How does a small helical protein grip a surface on which oily side chains lie among charged ones? This site on lysozyme poses that problem: its helices expose methionines and other nonpolar residues alongside acids, arginines and an asparagine, and any polar group that a binder covers gives up some of its contact with water.

The lysozyme target: MTKTFNMSTLLSVLSRDEGRRLKPYLDTAGKTTIGVGRNLTDVGISEGECSLLLENDVMRSIMWLDRHLPWWRSLDAVRQRVIINMAFNMGRKLLTFANTLAAMQRGDYEAAANGMLASKWATQVGARAQRLASMMRTGAS

The starting minibinder, 68 residues long: MSQDEEEKEFLDFFRNLAAYMKEEMKKDPEQAEDYKKLVRKTFRIVKRFIVDEEKRKELERILREFEQ

Folding the sequences together gives this model.
């Protein structure tokens, strides 16, 4: 028999004792907490956890694009990155870009880039919109 | 949306992606290895969203069929 604790048992017991909360909440000391007792206020997340969250959130954006704008997969790789970046940033608000999206779909990338830059979104995100519009216009990073 | 409904969405998404990529590999055999890498990475990420054991088994079955 091993003389050390069983990890699977410990994880199960901690999940039961701490609870498992997928939305932020305040603990008794007023600290923002999530998951199984994770103190976000003082501890935050690690680099590895951040990378996991990013991968998961990008996957949700890709799934959303496949549902709502399935033609996005016909774009070249650079322009695919542009539309994923936009979906990640604005979610369903991307659908308000009707003329810009139509331009992307038909391959009029000059019009698409101009439409991106004419938006309130472009004013709000500044340099990000400039970089993404350049990538849309040119097909190059 | 319930946990079960979200897991079904991820499973359907992966099923559709695997079928789509299998057809794309036939059209573009020179890029087949890149498409396989994309599907395998997507599988690993999608699996994180699925806790239900039957849905996890189905996810694994879809990948096995794709790789045949």
């Amino acid at each position: 028999m091993t003389k050390t604790f069983n990890m699977s048992t410990l994880l199960s017991v901690l999940s039961r004792d701490e609870g498992r909360r997928l939305k932020p909440y305040l603990d008794t000391a007023g600290k923002t907490t999530i998951g199984v007792g994770r103190n976000l206020t003082d501890v935050g997340i690690s680099e590895g956890e951040c990378s996991l969250l990013l991968e998961n959130d990008v996957m949700r954006s890709i799934m959303w694009l496949d549902r709502h704008l399935p033609w996005w997969r016909s774009l070249d790789a650079v322009r695919q990155r542009v539309i994923i970046n936009m979906a990640f940033n604005m979610g369903r608000k991307l659908l308000t870009f009707a003329n810009t999206l139509a331009a992307m779909q038909r391959g009029d990338y000059e019009a698409a880039a101009n439409g991106m830059l004419a938006s309130k979104w472009a004013t709000q995100v500044g340099a990000r919109a400039q970089r993404l519009a350049s990538m849309m216009r040119t097909g190059a990073s | 949306m319930s946990q079960d409904e979200e897991e079904k969405e991820f499973l359907d998404f992966f099923r559709n992606l695997a079928a789509y990529m299998k057809e794309e590999m036939k059209k573009d055999p020179e890029q087949a290895e890149d498409y396989k890498k994309l599907v395998r990475k997507t599988f690993r990420i999608v699996k994180r969203f699925i806790v239900d054991e039957e849905k996890r088994k189905e996810l694994e079955r879809i990948l096995r069929e794709f790789e045949q």

Every structure and binding outcome here is computed rather than measured. Each variant is made from, and compared with, the incumbent, meaning the best design so far.

Variant 1. The binder's Arg48, in helix 2, lies against target Leu52, forms a salt bridge with Glu55 and hydrogen-bonds to Asn56. Does R48H confer improved recognition of the target?

Result: No, predicted recognition worsens greatly. The binder cannot be placed reliably, so its new contacts are unknown. Histidine, shorter and mostly neutral, probably lacks the reach and charge that suit Glu55.

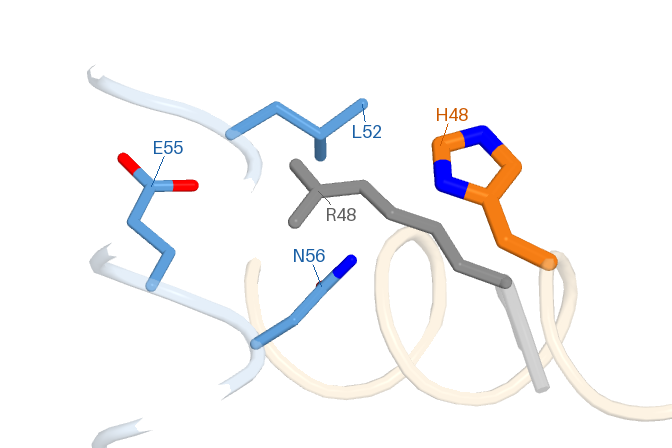
R48H, with the old side chain gray, the new one orange, and target Leu52, Glu55 and Asn56 blue. The close-ups each come from a single predicted structure, whose polar contacts are dashed; the text follows the consensus of the predictions, so the two can differ.

Variant 2. Next along helix 2, the binder's Phe49 rests on target Asn56 and Arg60. Does F49N give better affinity than the incumbent has?

Result: Yes, better predicted affinity, and F49N is carried forward. Asn49 hydrogen-bonds to the same target residues, which suggests that an amide suits this polar spot better than a nonpolar ring does.

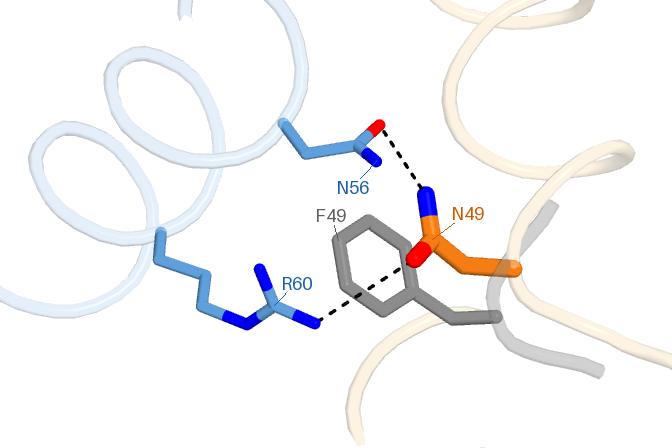
F49N beside target Asn56 and Arg60.

Variant 3. Phe13, in binder helix 1, covers target Met59, Ile62 and Met63, while the binder's Arg48 touches Leu52 and pairs with Glu55. Does F13Y/R48K improve complementarity at the interface?

Result: No, modelled binding worsens. Tyr13 shifts onto target Met63 and Asp66, hydrogen-bonding to Asp66 and Arg73, and Lys48 keeps the arginine's partners. These contacts do not explain the loss, and neither replacement can be blamed alone.

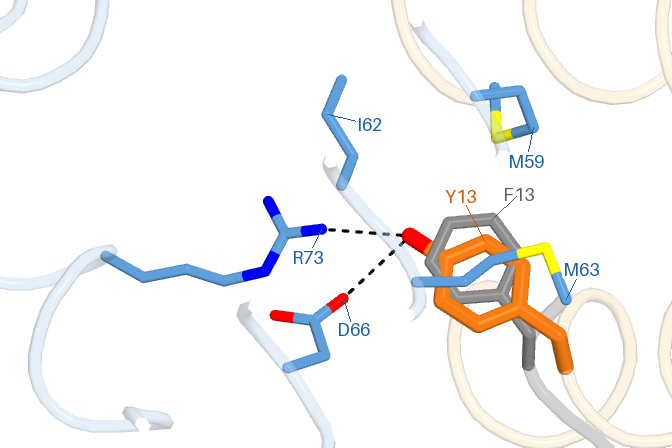
F13Y among target Met59, Ile62, Met63, Asp66 and Arg73.

Variant 4. The incumbent still has Phe13 over the target's Met59, Ile62 and Met63. How is binding affected by F13V?

Result: Very negatively, in the prediction, and no dependable bound arrangement emerges. Valine is nonpolar too, but it is probably too small to cover the surface that an aromatic ring spans.

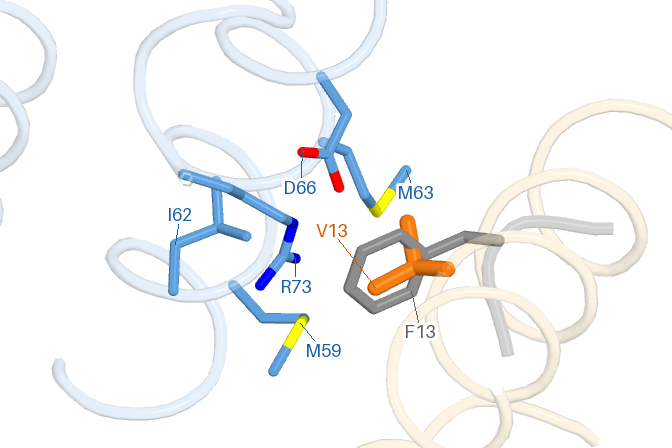
F13V facing target Met59, Ile62, Met63, Asp66 and Arg73.

Variant 5. Lys41, in binder helix 2, pairs with target Glu55 in the starting design but has no stable partner in the incumbent. Does K41W confer improved recognition?

Result: Yes, predicted recognition improves, and K41W is kept. Trp41 lies against Glu55. Target Met59 now meets the binder's Phe10 and Val46 in place of Phe13 and Thr42, and binder Asn49 loses its hydrogen bond to Arg60. The broad, rigid indole plausibly offers steadier packing than a flexible lysine.

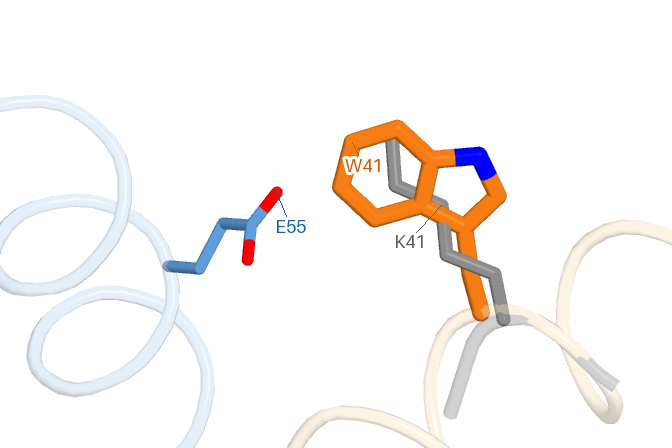
K41W next to target Glu55.

Variant 6. The binder's Ile45, in helix 2, contacts target Glu55 and Met59; its Glu58, in helix 3, makes no lasting contact. Does I45V/E58D give better affinity than the incumbent has?

Result: Yes, better computed affinity, and both replacements stay. Val45 keeps the same partners, Asp58 stays off the target, and binder Glu9 loses its salt bridge to target Arg67. Nothing here accounts for the gain or assigns it to either replacement.

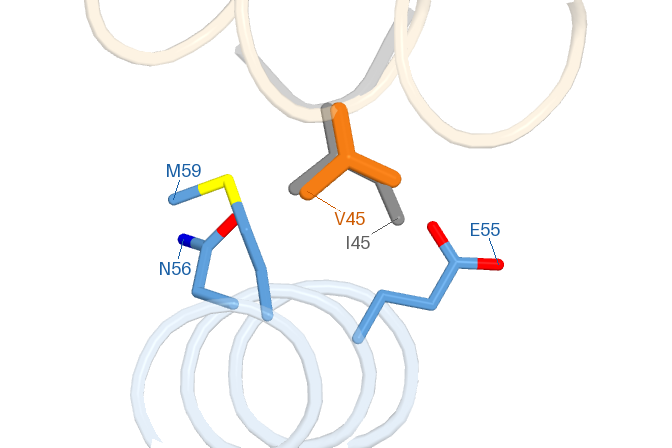
I45V with target Glu55, Asn56 and Met59.

Variant 7. Phe10, in binder helix 1, sits on target Met59 and Met63, and Leu38, in binder helix 2, grazes Arg73. Does F10Y/L38F improve complementarity?

Result: No, predicted binding worsens. Tyr10 holds both methionines and Phe38 reaches target Ile62, but the salt bridge from binder Glu6 to target Arg60 disappears. Added bulk at either position may disturb how the helices sit.

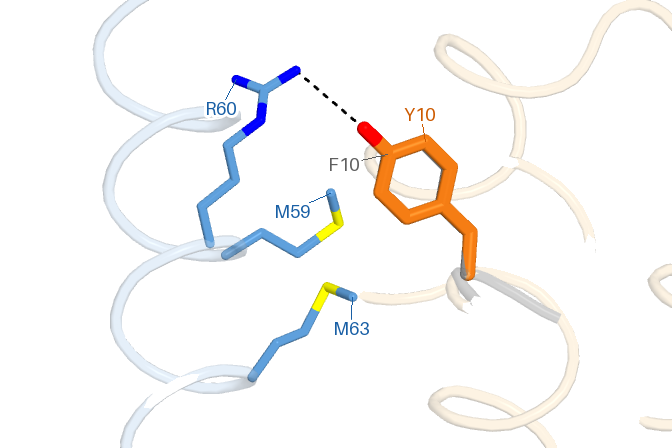
F10Y near target Met59, Arg60 and Met63.

Variant 8. The binder's Phe13 now touches target Ile62 and Met63, and its Val46, in helix 2, touches Met59. How is binding affected by F13Y/V46I?

Result: Positively, by prediction, making this the incumbent. Tyr13 lies on target Met63 and Asp66 and hydrogen-bonds to the latter. Ile46 stays on Met59, while binder Trp41 spreads onto target Val58 and Met59. The hydroxyl and the fuller packing could each help; this variant does not separate them.

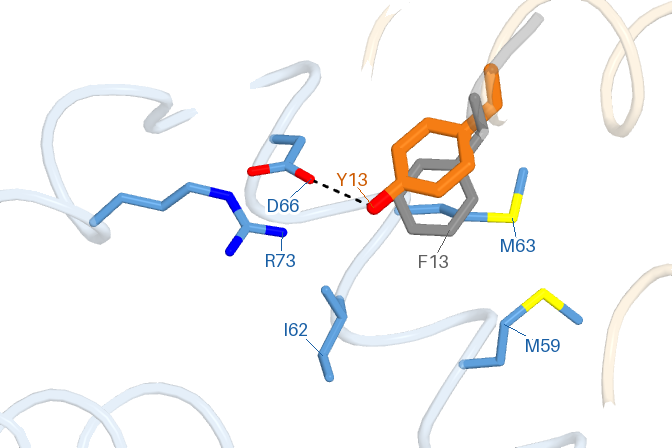
F13Y with target Met59, Ile62, Met63, Asp66 and Arg73.

Variant 9. Arg40 and Lys47 belong to binder helix 2, and neither has a persistent target contact. Does R40K/K47R confer improved recognition?

Result: No; predicted recognition is essentially unaffected, and the incumbent stands. Both replacements preserve the positive charge and neither engages the target, which probably explains the indifference.

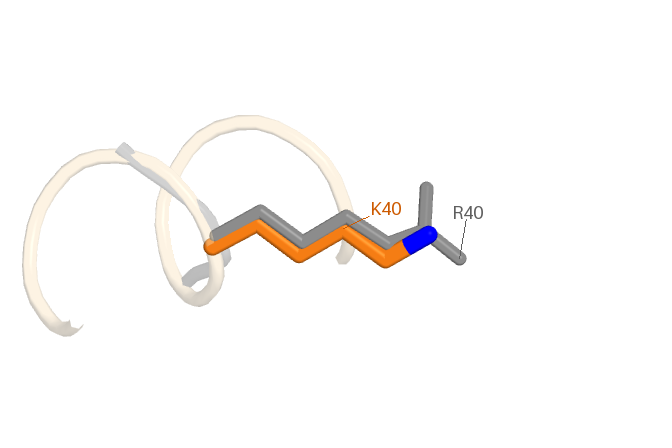
R40K, with no target residue close enough to draw.

Variant 10. The binder's Glu60, in helix 3, has no regular partner on the target. Does the charge reversal E60K give better affinity than the incumbent has?

Result: No, about equal predicted affinity, so it is not kept. Lys60 finds no partner either, although binder Val45 picks up target Asn56. This charge seems too remote to matter.

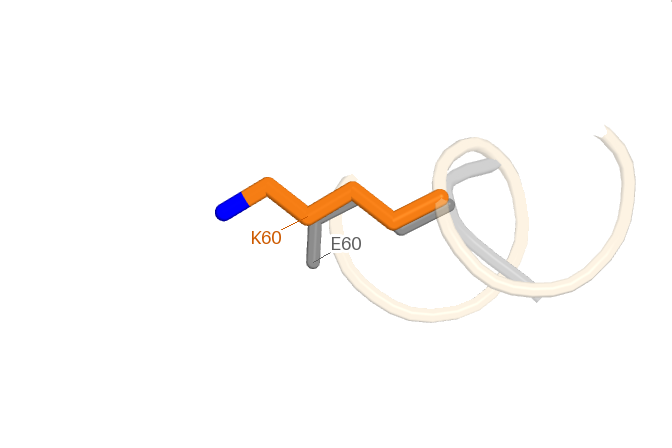
E60K, with no target residue within drawing range.

Variant 11. The binder's Tyr13 rests on target Met63 and Asp66, with a hydrogen bond to Asp66. Does the reversion Y13F improve complementarity?

Result: No, modelled binding worsens. Phe13 returns to target Ile62 and Met63, and binder Trp41 slips off Val58. This isolates the hydroxyl, which probably helps by anchoring the ring at Asp66. It also casts suspicion on R48K in variant 3, though the surrounding sequence differs there.

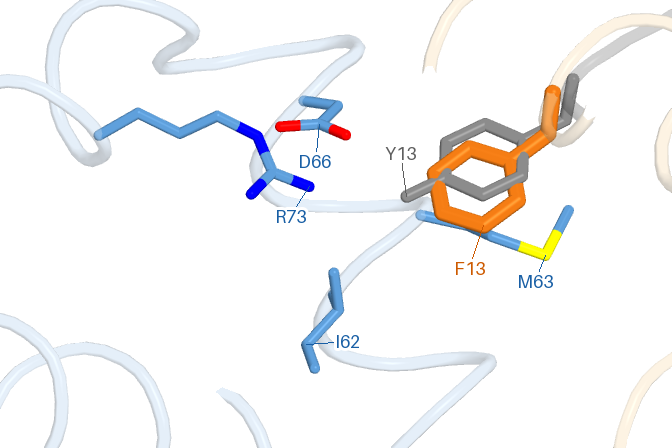
Y13F beside target Ile62, Met63, Asp66 and Arg73.

Variant 12. The binder's Lys47, in helix 2, and Glu65, in helix 3, both lack sustained contact with the target. How is binding affected by K47R/E65D?

Result: Hardly at all, as computed, and neither replacement is retained. Arg47 and Asp65 also remain unengaged, so these like-for-like charges presumably leave the interface as it is.

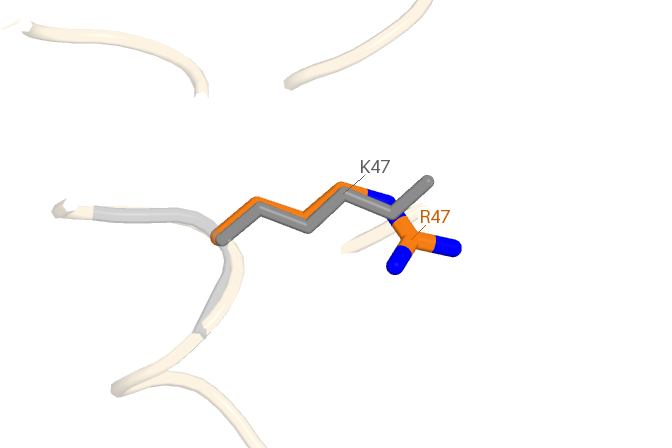
K47R, with no target residue near enough to show.

Variant 13. The binder's Trp41 stretches across target Glu55, Val58 and Met59. Does W41K confer improved recognition?

Result: No, predicted recognition worsens. Lys41 touches Glu55 and forms a salt bridge with it, but binder Arg44 loses its own bridge to that acid. The variant appears to trade one ion pair for another while giving up the indole's nonpolar coverage.

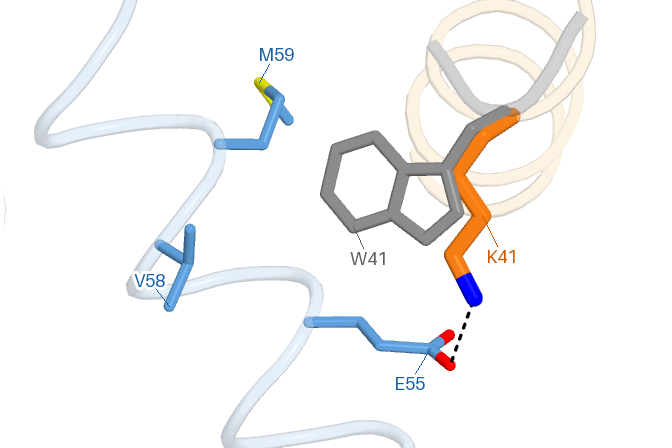
W41K opposite target Glu55, Val58 and Met59.

Variant 14. The binder's Tyr13 contacts target Met63 and hydrogen-bonds to Asp66, and its Asn49 hydrogen-bonds to Asn56. Does Y13L/N49H give better affinity than the incumbent has?

Result: No, far poorer predicted affinity, with no trustworthy structure to inspect. Leucine lacks both ring and hydroxyl, and histidine may fit poorly where the amide sits, but their shares of the loss are unknown.

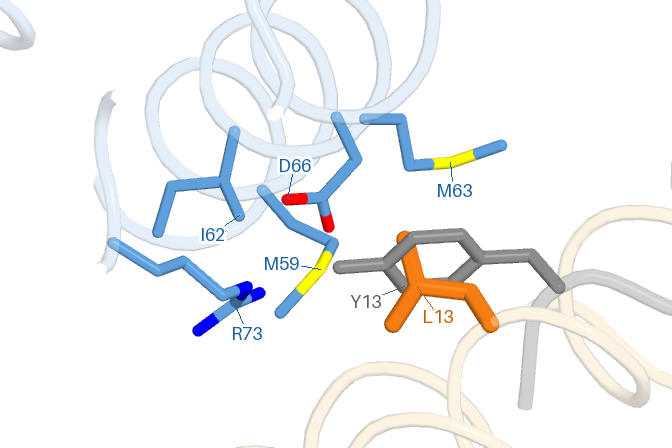
Y13L amid target Met59, Ile62, Met63, Asp66 and Arg73.

Variant 15. The binder's Tyr13 engages target Met63 and Asp66, while its Arg48 leans on Leu52 and pairs with Glu55. Does Y13E/R48H improve complementarity?

Result: No, computed binding worsens sharply. Glu13 touches target Met59 and Met63 and bridges to Arg73, but puts a negative charge against Asp66. His48 keeps Leu52 without the salt bridge. Elsewhere on the binder, Thr42 replaces Phe10 on Met59, and Trp41 leaves Val58 while hydrogen-bonding to Glu55. Repulsion and the lost ion pair may both contribute.

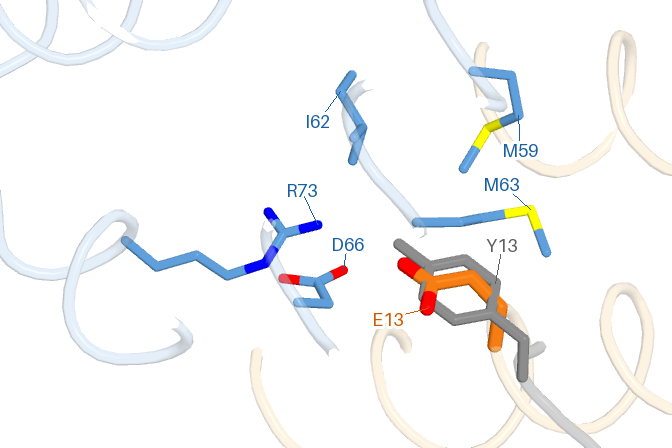
Y13E with target Met59, Ile62, Met63, Asp66 and Arg73.

Variant 16. Glu6, in binder helix 1, forms a salt bridge with target Arg60, and the binder's Trp41 covers Glu55, Val58 and Met59. How is binding affected by E6Q/W41I?

Result: Very negatively, by prediction. Neither new residue holds on to the target. Binder Phe10 leaves Met59, and binder Asn49 loses its bond to Asn56, which Val45 now touches. Glutamine lacks the charge and isoleucine probably the reach, though their effects cannot be separated.

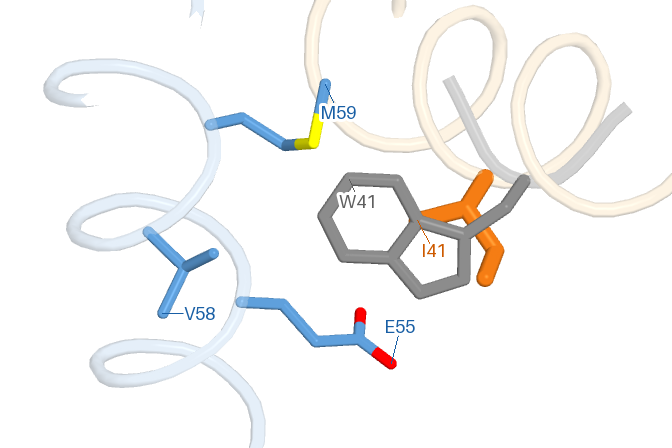
W41I facing target Glu55, Val58 and Met59.

Variant 17. The amide of the binder's Asn49 hydrogen-bonds to target Asn56. Does N49R confer improved recognition?

Result: No, modelled recognition worsens. Arg49 only brushes Asn56, and binder Glu6 parts from target Arg60. Target Met59 exchanges the binder's Phe10 and Ile46 for Tyr13 and Thr42. A long cation seems ill suited to a close polar contact near the target's own arginine.

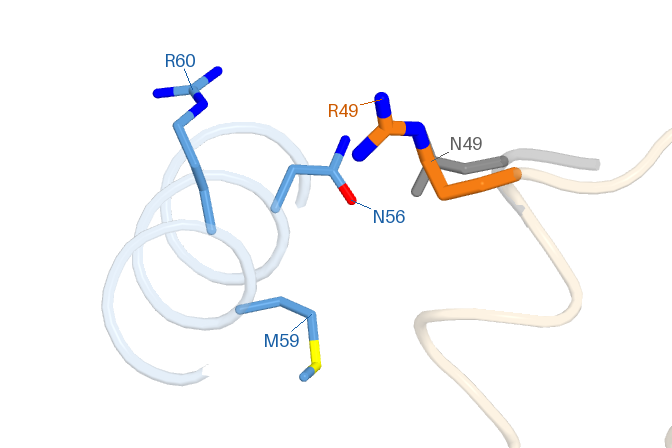
N49R near target Asn56, Met59 and Arg60.

Variant 18. The binder's Phe10 lies over target Met59 and Met63, while its Lys47 has no settled contact. Does F10Y/K47R give better affinity than the incumbent has?

Result: No, about equal predicted affinity, and the incumbent remains. Tyr10 keeps both methionines and adds a hydrogen bond to target Arg60; Arg47 stays free. The new bond may merely repay the cost of taking water from the hydroxyl. This tolerance hints, without proof, that L38F is the liability in variant 7.

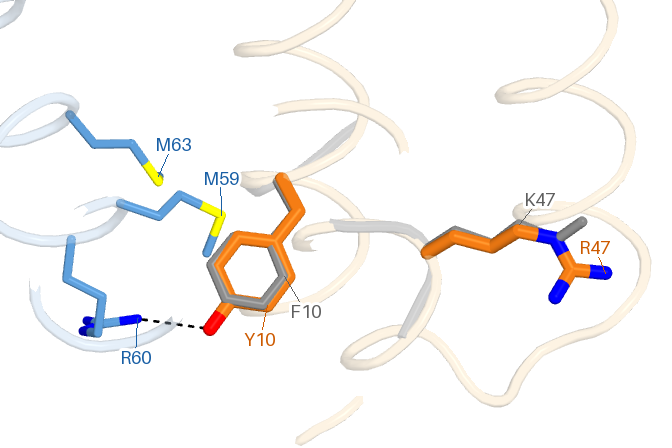
F10Y/K47R, with target Met59, Arg60 and Met63.

Variant 19. Glu9, in binder helix 1, only skims target Met63 and Arg67, and the binder's Asn49 hydrogen-bonds to Asn56. Does E9H/N49S improve complementarity?

Result: No, predicted binding worsens. His9 settles against Met63, but Ser49 makes no consistent contact. Serine may be too short to reach Asn56, although a cost from E9H cannot be excluded.

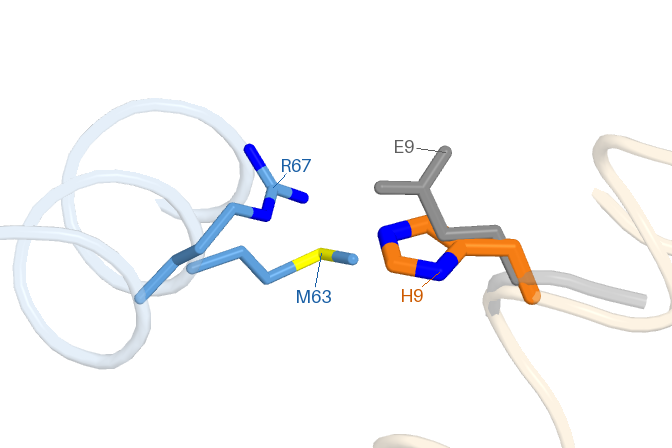
E9H beside target Met63 and Arg67.

The best design overall is variant 8, which carries F13Y/K41W/I45V/V46I/F49N/E58D. Its predicted binding is far better than that of the starting design, and its interface is modelled with confidence.

Its sequence: MSQDEEEKEFLDYFRNLAAYMKEEMKKDPEQAEDYKKLVRWTFRVIKRNIVDEEKRKDLERILREFEQ

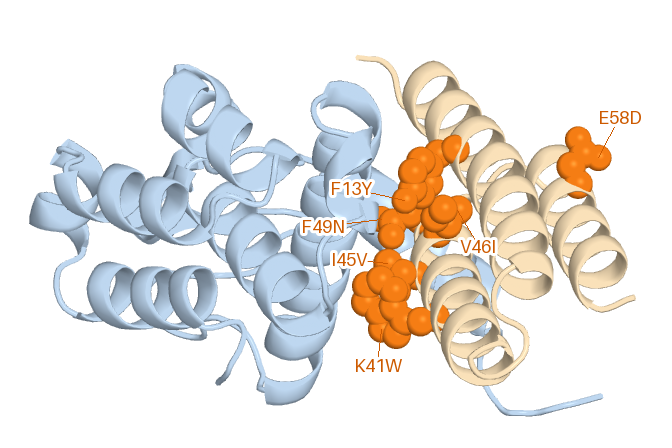
The final complex, with the target pale blue, the binder pale orange and side chains that differ from the start as orange spheres.

The predictions favor a binder that covers the target's methionines and meets the surrounding polar groups with side chains of suitable length and charge. On binder helix 1, that means an aromatic ring at position 10 over target Met59 and Met63, and tyrosine at 13, which combines packing on Met63 with a hydrogen bond to Asp66. The binder's Glu6 pairs with target Arg60 and its Tyr20 rests on Arg73, though the former is never varied alone and the latter is never varied.

On binder helix 2, they favor tryptophan at 41 across target Glu55, Val58 and Met59, arginine at 48 for Leu52 and Glu55, and asparagine at 49 for Asn56. The binder's Arg44 also pairs with Glu55, and its branched nonpolar Val45 and Ile46 flank Met59, although their individual contributions are unresolved.

The predictions disfavor valine at binder position 13, lysine at 41, histidine at 48, and phenylalanine or arginine at 49. Every variant without a ring at 13 fares far worse, including the one that puts an acid beside target Asp66. Exchanging charged residues away from the interface, with no other change, brings no predicted benefit.